Q: The target is a NIPSNAP family containing protein from Streptomyces, possibly a single domain of it: MITCVVEYTIDAAKIDAFERFAERWMTLVEEHGGTHHGYFLPAEGASDKALALFSFPSLAAYERYRELFGRHPDFVAADRIRDDSGCVLRYERTFMRPLLPRRD

The starting binder is a nanobody, numbered sequentially along its chain: QVQLVESGGGLVQAGGSLRLSCAASGYISSFERVGWYRQAPGKERELVAGIYSAGGTTYYADSVKGRFTISRDNAKNTVYLQMNSLKPEDTAVYYCAARDGGPVSQLYWGQGTQVTVSS

Structure prediction before any mutation:
Amino acid sequence: MITCVVEYTIDAAKIDAFERFAERWMTLVEEHGGTHHGYFLPAEGASDKALALFSFPSLAAYERYRELFGRHPDFVAADRIRDDSGCVLRYERTFMRPLLPRRD
Amino acid sequence: QVQLVESGGGLVQAGGSLRLSCAASGYISSFERVGWYRQAPGKERELVAGIYSAGGTTYYADSVKGRFTISRDNAKNTVYLQMNSLKPEDTAVYYCAARDGGPVSQLYWGQGTQVTVSS
């Protein structure tokens, strides 16, 4: 199990577009072999930072999932929300081993 | 540091053609997406055309479909926008933008090139 942590720098004036982008991407991850742990939006402090966390069984599984980017129509459509609005200025991906609390 | 430089703008009569070029310098691990944006006075910048590195998928705004063509020359690290059948409403500053596909994905902008279409 590997977790991708995505740190976004967003245009705060376009938060509604970022939320639409995030909703589409959560669905895409779940439909294509991942588990999405959610997007975390500005509340207090910095108004231009957001996080997303999602997991795949392995980096190899994630890499196969990445092959859909720029090719699969649903992925292209989701990226257009980001690109048409300009809501994402920058993002950074980091892959981490999850250490999660046990829950039933 | 990545730098993007646009060229090929100018004054043209309606119905004419222009070809914009965007040359990249500096190190980029890969382009995830390269796009042309435009901004008319008093308006927000809008995406006009884009090309993905994966699969070469292209995208066009509805207002330019059939008239504009985006293409790339990887050997020259250059992206082109062929603009045909130009209209006065195409008048704007045109910006090249590229998103690096590495672990840090940030959007780089050129300085812009003016396109003016007279009636």
């Amino acid at each position: 199990m590997i977790t991708c942590v995505v740190e976004y720098t967003i245009d705060a004036a376009k938060i509604d577009a970022f939320e639409r982008f995030a909703e589409r991407w959560m669905t895409l991850v779940e439909e294509h072999g991942g588990t999405h742990h959610g997007y975390f939006l500005p509340a207090e402090g910095a108004s231009d930072k957001a996080l997303a966390l999602f997991s795949f069984p392995s980096l190899a599984a994630y890499e196969r999932y990445r092959e859909l980017f720029g090719r699969h129509p649903d992925f292209v459509a989701a990226d257009r929300i980001r690109d048409d609005s300009g809501c994402v200025l920058r993002y950074e991906r980091t892959f981490m081993r999850p250490l999660l609390p046990r829950r039933d | 540091q990545v730098q993007l430089v646009e060229s090929g703008g100018g004054l043209v009569q309606a119905g004419g053609s222009l070809r914009l070029s965007c040359a990249a310098s500096g190190y980029i691990s890969s382009f995830e997406r390269v796009g042309w944006y435009r901004q008319a006075p008093g308006k927000e910048r809008e995406l006009v055309a884009g090309i993905y590195s994966a699969g070469g998928t292209t995208y066009y705004a509805d207002s330019v479909k059939g008239r504009f063509t985006i293409s790339r020359d990887n050997a020259k690290n250059t992206v082109y926008l062929q603009m045909n059948s130009l209209k006065p409403e195409d008048t704007a500053v045109y910006y090249c933008a590229a998103r690096d596909g590495g672990p840090v994905s940030q959007l780089y902008w050129g300085q812009g090139t003016q396109v003016t279409v007279s009636s």

A: Every structure and every effect on binding described here is computed rather than measured.

Q: How would Glu32 to Arg, in the binder's CDR1, change its engagement with the target?

A: It weakens predicted engagement. Glu32 sits near the target's Asp79, so reversing its charge might relieve a repulsion, but the candidate cannot be placed reliably. The target's nearby arginines may disfavor another positive charge. The starting design remains the incumbent.

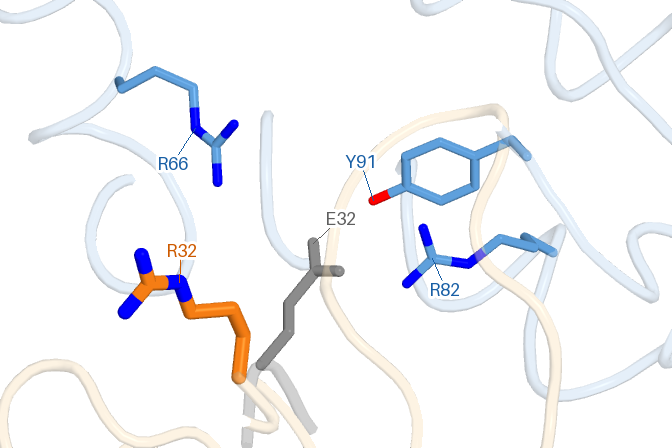
Glu32 to Arg, overlaid on the earlier design's pose, with the old side chain gray, the new one orange and the target's Arg66, Arg82 and Tyr91 blue. Throughout, dashed lines are the polar contacts of just the one model drawn; the text goes by what most predictions agree on, which may be fewer bonds.

Q: Should I prioritize Tyr59 to Leu in CDR2 with Ser105 to Leu in CDR3?

A: There is no particular reason to; predicted binding is about the same. Tyr59 rests against the target's Arg80, whereas Leu59 only grazes Val76. Leu105 keeps the backbone hydrogen bond to the target's Tyr91 and trades serine's side-chain bond for added packing on Arg90. A loss and a gain may cancel. The incumbent stays.

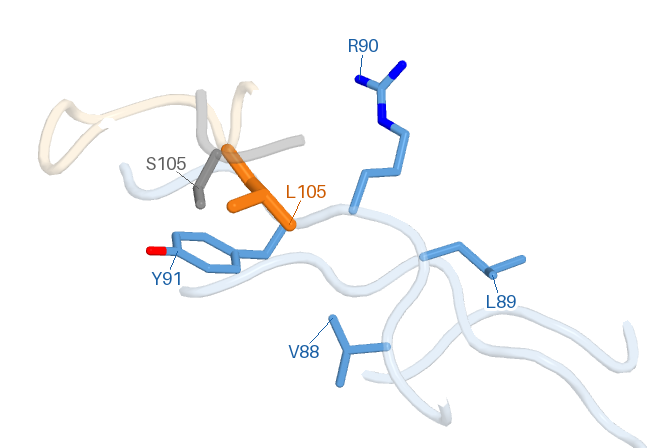
Ser105 to Leu beside the target's Val88, Leu89, Arg90 and Tyr91.

Q: Is binding gained or reduced with Ala54 to Gly, Thr57 to Leu and Tyr59 to Ser in CDR2, plus Gly101 to Leu in CDR3?

A: Reduced, in the prediction, and the candidate's placement is uncertain. Ala54 and Gly101 only brush the target, but leucine cannot make Thr57's hydrogen bond to the target's Gly70 backbone, and serine lacks the ring Tyr59 lays against Arg80. Those losses could matter, though no replacement can be singled out. None is kept.

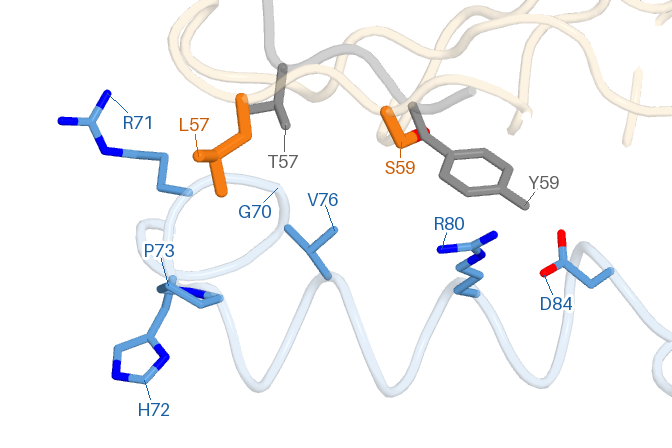
Thr57 to Leu and Tyr59 to Ser near the target's Gly70, Arg71, Val76 and Arg80.

Q: How would Thr57 to Asn with Pro103 to Trp, in CDR3, change engagement?

A: They leave predicted engagement about unchanged. Asn57, polar like threonine, still bonds to the target's Gly70 backbone. Trp103 keeps the backbone pairing with the target's Arg93 and adds packing on Arg93 and Phe95, without a net benefit for the pair. The incumbent stands.

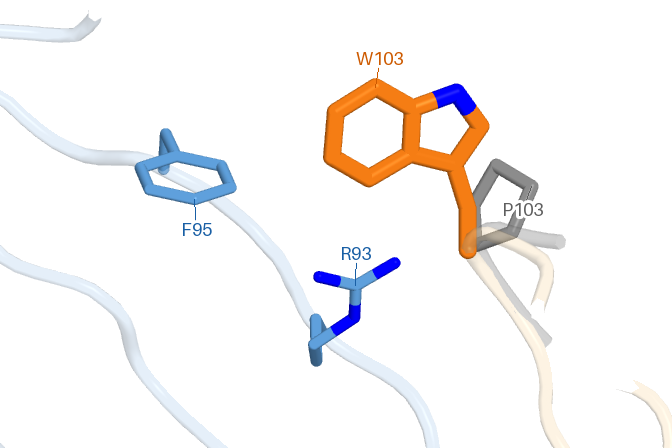
Pro103 to Trp beside the target's Arg93 and Phe95.

Q: Should I prioritize Pro103 to Arg?

A: Yes; predicted binding rises. Proline offers only the backbone bond to the target's Arg93. Arginine preserves it, lies against the neighboring Glu92 and forms a salt bridge there. A long, positive side chain appears to suit this acidic spot on the target's strand. This candidate becomes the incumbent.

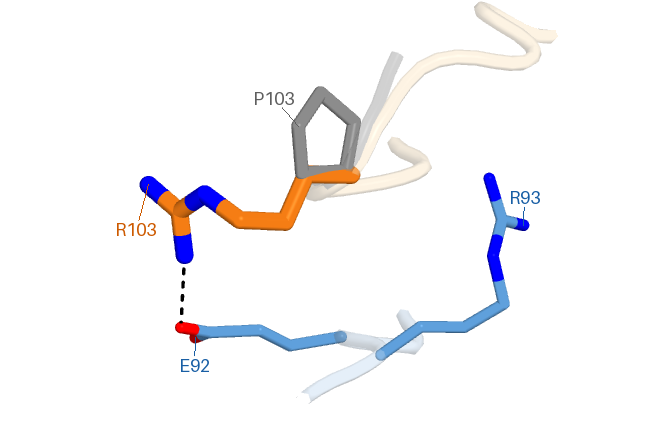
Pro103 to Arg with the target's Glu92 and Arg93.

Q: Is binding gained or reduced with Val104 to Lys, next along CDR3?

A: The prediction is reduced binding. Val104 packs against the target's Arg90 and Glu92. Lysine keeps only the Glu92 contact and makes no salt bridge with it. A compact hydrophobic group probably fits between these side chains better than a charge that Arg90 could repel. Valine stays.

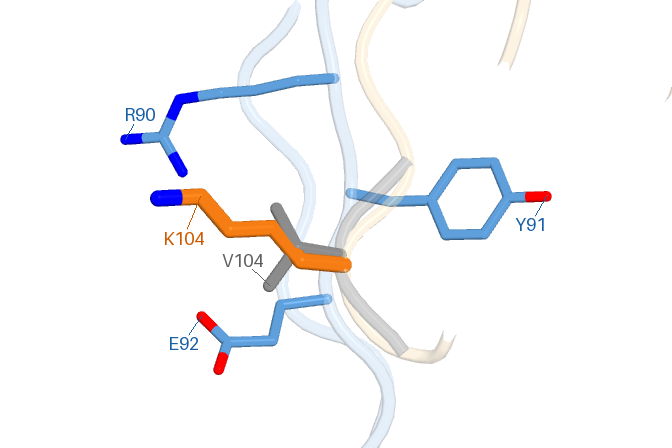
Val104 to Lys beside the target's Arg90, Tyr91 and Glu92.

Q: How would Tyr52 to His, in CDR2, change engagement?

A: Modelled engagement weakens. Both rings touch the target's Gly70, Val76 and Asp79, but only tyrosine hydrogen-bonds to Asp79, suggesting that the reach of its hydroxyl matters. The binder's Arg33 also shifts, pairing with the target's Asp84 but approaching the like-charged Arg80. The incumbent is retained.

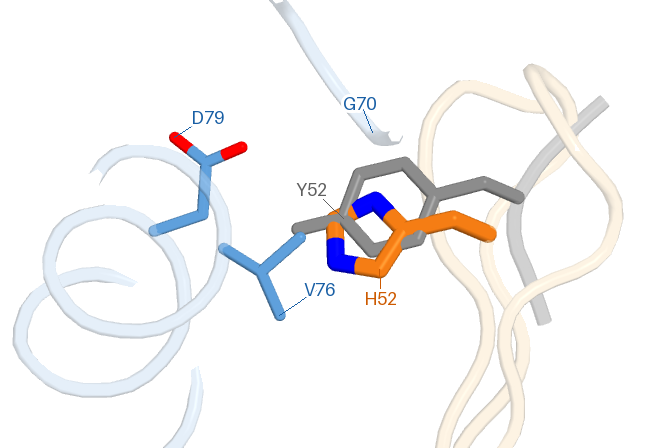
Tyr52 to His against the target's Gly70, Val76 and Asp79.

Q: Should I prioritize Arg103 to Gly?

A: No; predicted binding falls. The backbone bond to the target's Arg93 survives, but the packing and salt bridge with Glu92 disappear. This supports the inference that arginine's benefit comes from its side chain, and glycine may also loosen the loop. Arg103 stays.

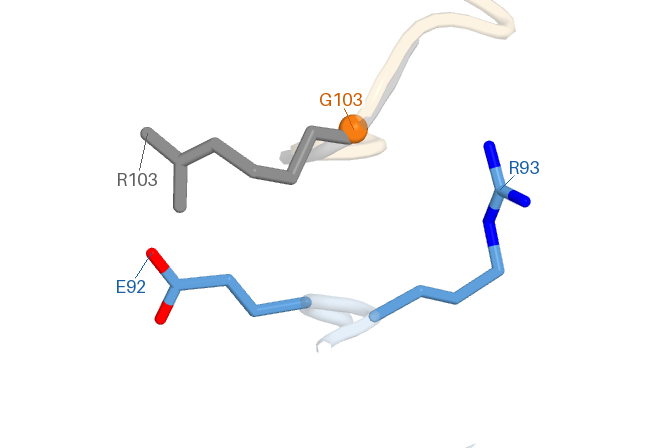
Arg103 to Gly with the target's Glu92 and Arg93.

Q: Is binding gained or reduced with Tyr52 to Arg?

A: Greatly reduced in the prediction, with no dependable binding arrangement. Arginine could in principle pair with the target's Asp79, but it gives up the flat ring covering Gly70 and Val76. Together with the histidine result, this suggests the site wants both a ring and a well-placed hydrogen-bond donor. Tyrosine remains.

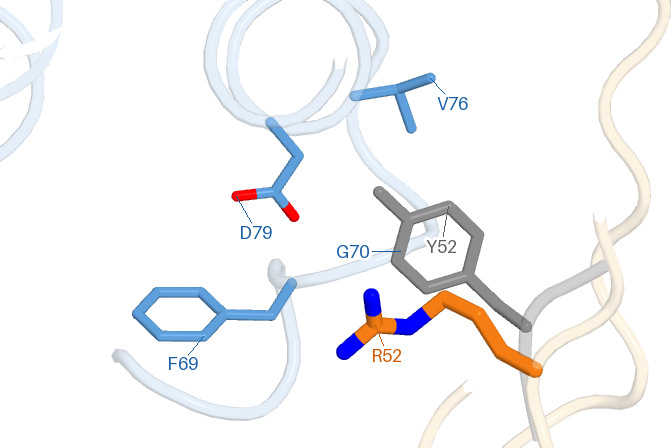
Tyr52 to Arg near the target's Phe69, Gly70, Val76 and Asp79.

Q: How would Ser105 to Trp change engagement?

A: It strengthens predicted engagement. Serine touches only the target's Tyr91. Tryptophan keeps that packing and the backbone bond while spreading across Arg82, Val88, Leu89 and Arg90. Its broad ring seems to fill space between helix and strand that serine leaves open. The binder's Glu32 and Arg99 also gain salt bridges, to the target's Arg66 and Asp79 respectively. This is the new incumbent.

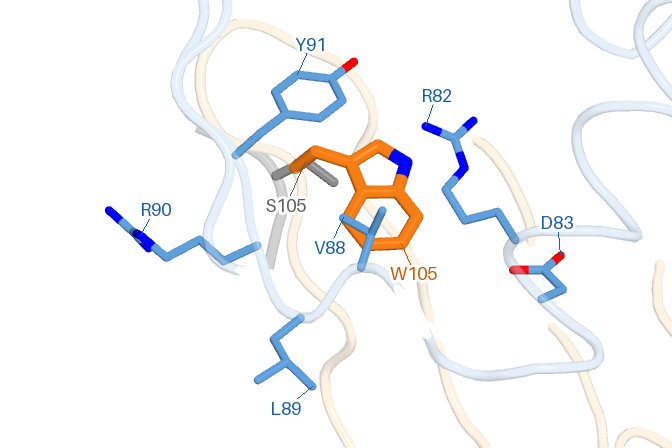
Ser105 to Trp among the target's Arg82, Val88, Leu89, Arg90 and Tyr91.

Q: Should I prioritize combining Ala54 to Gly, Gly55 to Ser, Gly101 to Arg and Trp105 to Ser?

A: No; binding is expected to fall. In CDR2, Gly54 loses touch with the target, while Ser55 gains a hydrogen bond to the Gly70 backbone and packs on Arg71. Arg101 lacks glycine's backbone bond to the target's Arg66, and Ser105 shrinks back to touching Tyr91 alone. Losing tryptophan is a likely cause, given its earlier effect, though the others may contribute. The incumbent holds.

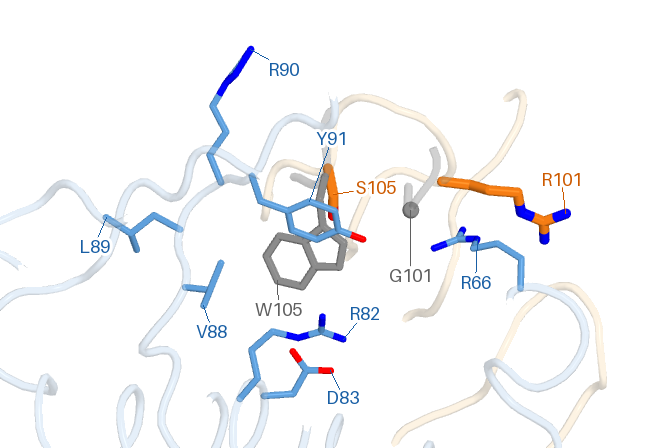
Trp105 to Ser and Gly101 to Arg, with the target's Arg66, Arg82 and Val88 through Tyr91.

Q: Is binding gained or reduced with Gly55 to Ser, alongside Arg99 to Gln, Val104 to Ile and Gln106 to Glu in CDR3?

A: Gained, according to the prediction. Ser55 again engages the target's Gly70 and Arg71, where glycine hardly makes contact. Gln99 gives up salt bridges to the target's Asp79 and Asp83 but removes a positive charge beside Arg82. Ile104 packs on both Arg90 and Glu92, where valine in this incumbent reaches only Glu92. Glu106 turns a hydrogen bond with Arg90 into a salt bridge. The replacements share the credit, and all carry forward.

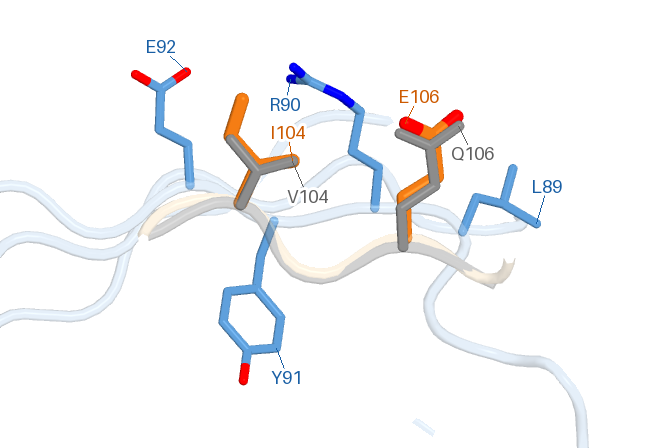
Val104 to Ile and Gln106 to Glu along the target's Leu89, Arg90, Tyr91 and Glu92.

Q: How would Ile28 to Leu, in CDR1, change engagement?

A: Computed engagement stays about the same. Neither side chain makes lasting contact with the target, so exchanging such similar hydrophobic groups probably matters little. The incumbent keeps isoleucine.

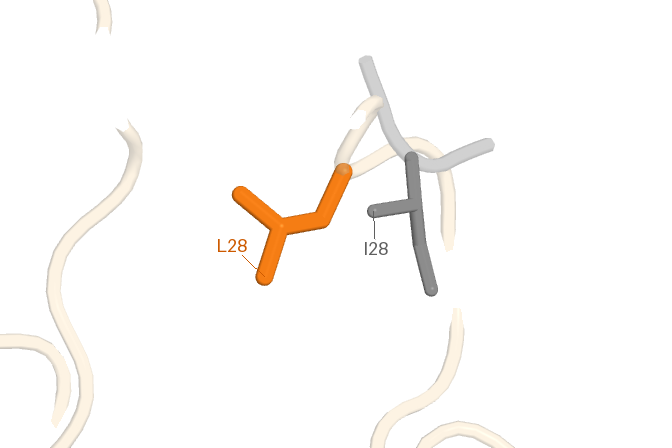
Ile28 to Leu, with no target residue close enough to draw.

Q: Should I prioritize Trp105 to Glu with Glu106 to Trp?

A: No; predicted binding falls sharply. Glu105 still holds the target's Tyr91 and gains a salt bridge with Arg93, but tryptophan's broad packing is gone. Trp106 only skims the target's Arg90, where glutamate forms a salt bridge. The binder's Arg103 also loses its hold on Glu92. Ring and charge each seem better suited to their previous positions, so the incumbent stays.

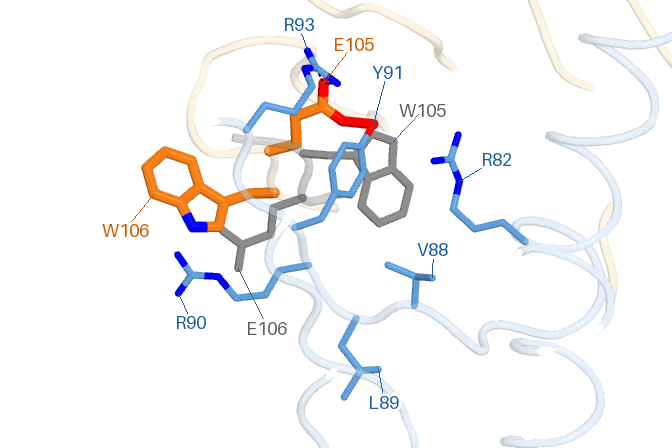
Trp105 to Glu and Glu106 to Trp near the target's Arg82, Val88 through Tyr91, and Arg93.

Q: Is binding gained or reduced with Tyr52 to Leu and Tyr59 to Arg?

A: Predicted binding is much reduced, and no trustworthy pose emerges. Leucine lacks Tyr52's ring and its hydroxyl for the target's Asp79, while Arg59 would put a positive charge where tyrosine rests on Arg80. Either could be responsible, and neither is kept.

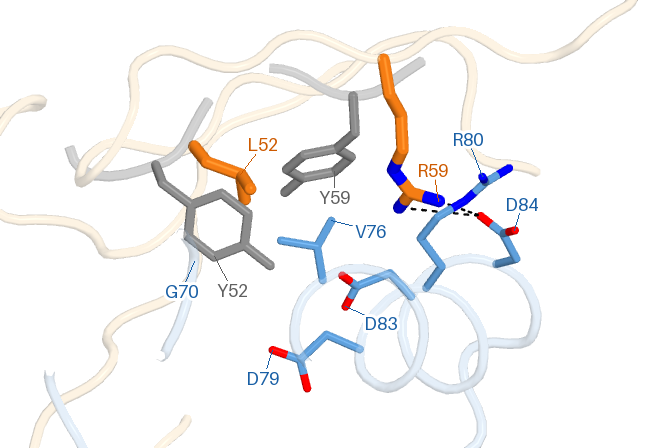
Tyr52 to Leu and Tyr59 to Arg near the target's Gly70, Val76, Asp79 and Arg80.

Q: How would Arg33 to Thr in CDR1 with Ala54 to Asp in CDR2 change engagement?

A: They strengthen predicted engagement. Arg33 pairs with the target's Asp83 but sits close to Arg82, and threonine withdraws from both. Asp54 makes a salt bridge with the target's Arg71, which alanine only brushes. Less positive charge plausibly suits this arginine-rich surface, although the two effects cannot be separated. Both join the incumbent.

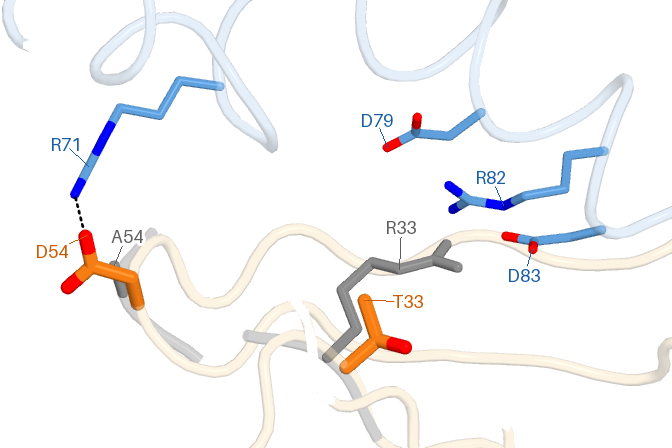
Arg33 to Thr and Ala54 to Asp with the target's Arg71, Asp79, Arg82 and Asp83.

Q: Which design comes out best overall?

A: That last candidate, with a confidently modelled interface and predicted binding far better than at the start. It carries Thr33, Asp54, Ser55, Gln99, Arg103, Ile104, Trp105 and Glu106: QVQLVESGGGLVQAGGSLRLSCAASGYISSFETVGWYRQAPGKERELVAGIYSDSGTTYYADSVKGRFTISRDNAKNTVYLQMNSLKPEDTAVYYCAAQDGGRIWELYWGQGTQVTVSS

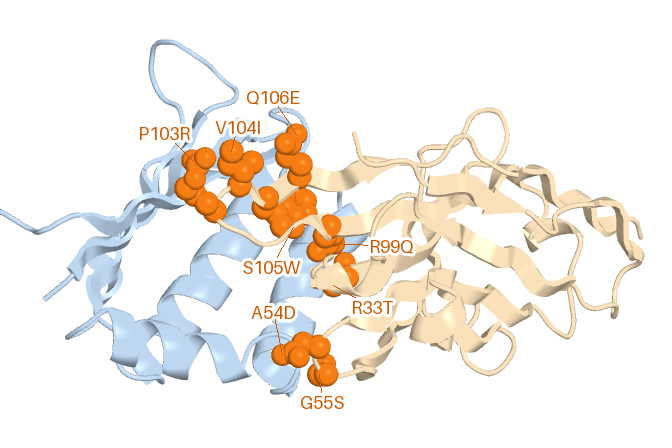
The whole final complex, with the target pale blue, the binder pale orange and the side chains that differ from the start as orange spheres.

Q: What does this target want from a binder?

A: The predictions favor a CDR3 that pairs its backbone with the target's strand at Tyr91 and Arg93. Along it, binder position 103 favors arginine to meet Glu92, position 104 a branched hydrophobic side chain across Arg90 and Glu92, and position 105 a large aromatic between helix and strand. In CDR2 they favor Tyr52, covering the target's Gly70 and Val76 and bonding to Asp79.

Support is less direct for residues changed only in groups: the binder's Asp54 and Ser55 at the target's Arg71, a polar residue at 57 for the Gly70 backbone, Tyr59 against Arg80, and neutral residues at 33 and 99. Glu106 is less certain still, since its salt bridge is not among the final modelled contacts.

The predictions disfavor replacing Tyr52, removing the side chains of Arg103 or Trp105, and adding positive charge at binder positions 32 or 104, close to the target's own arginines.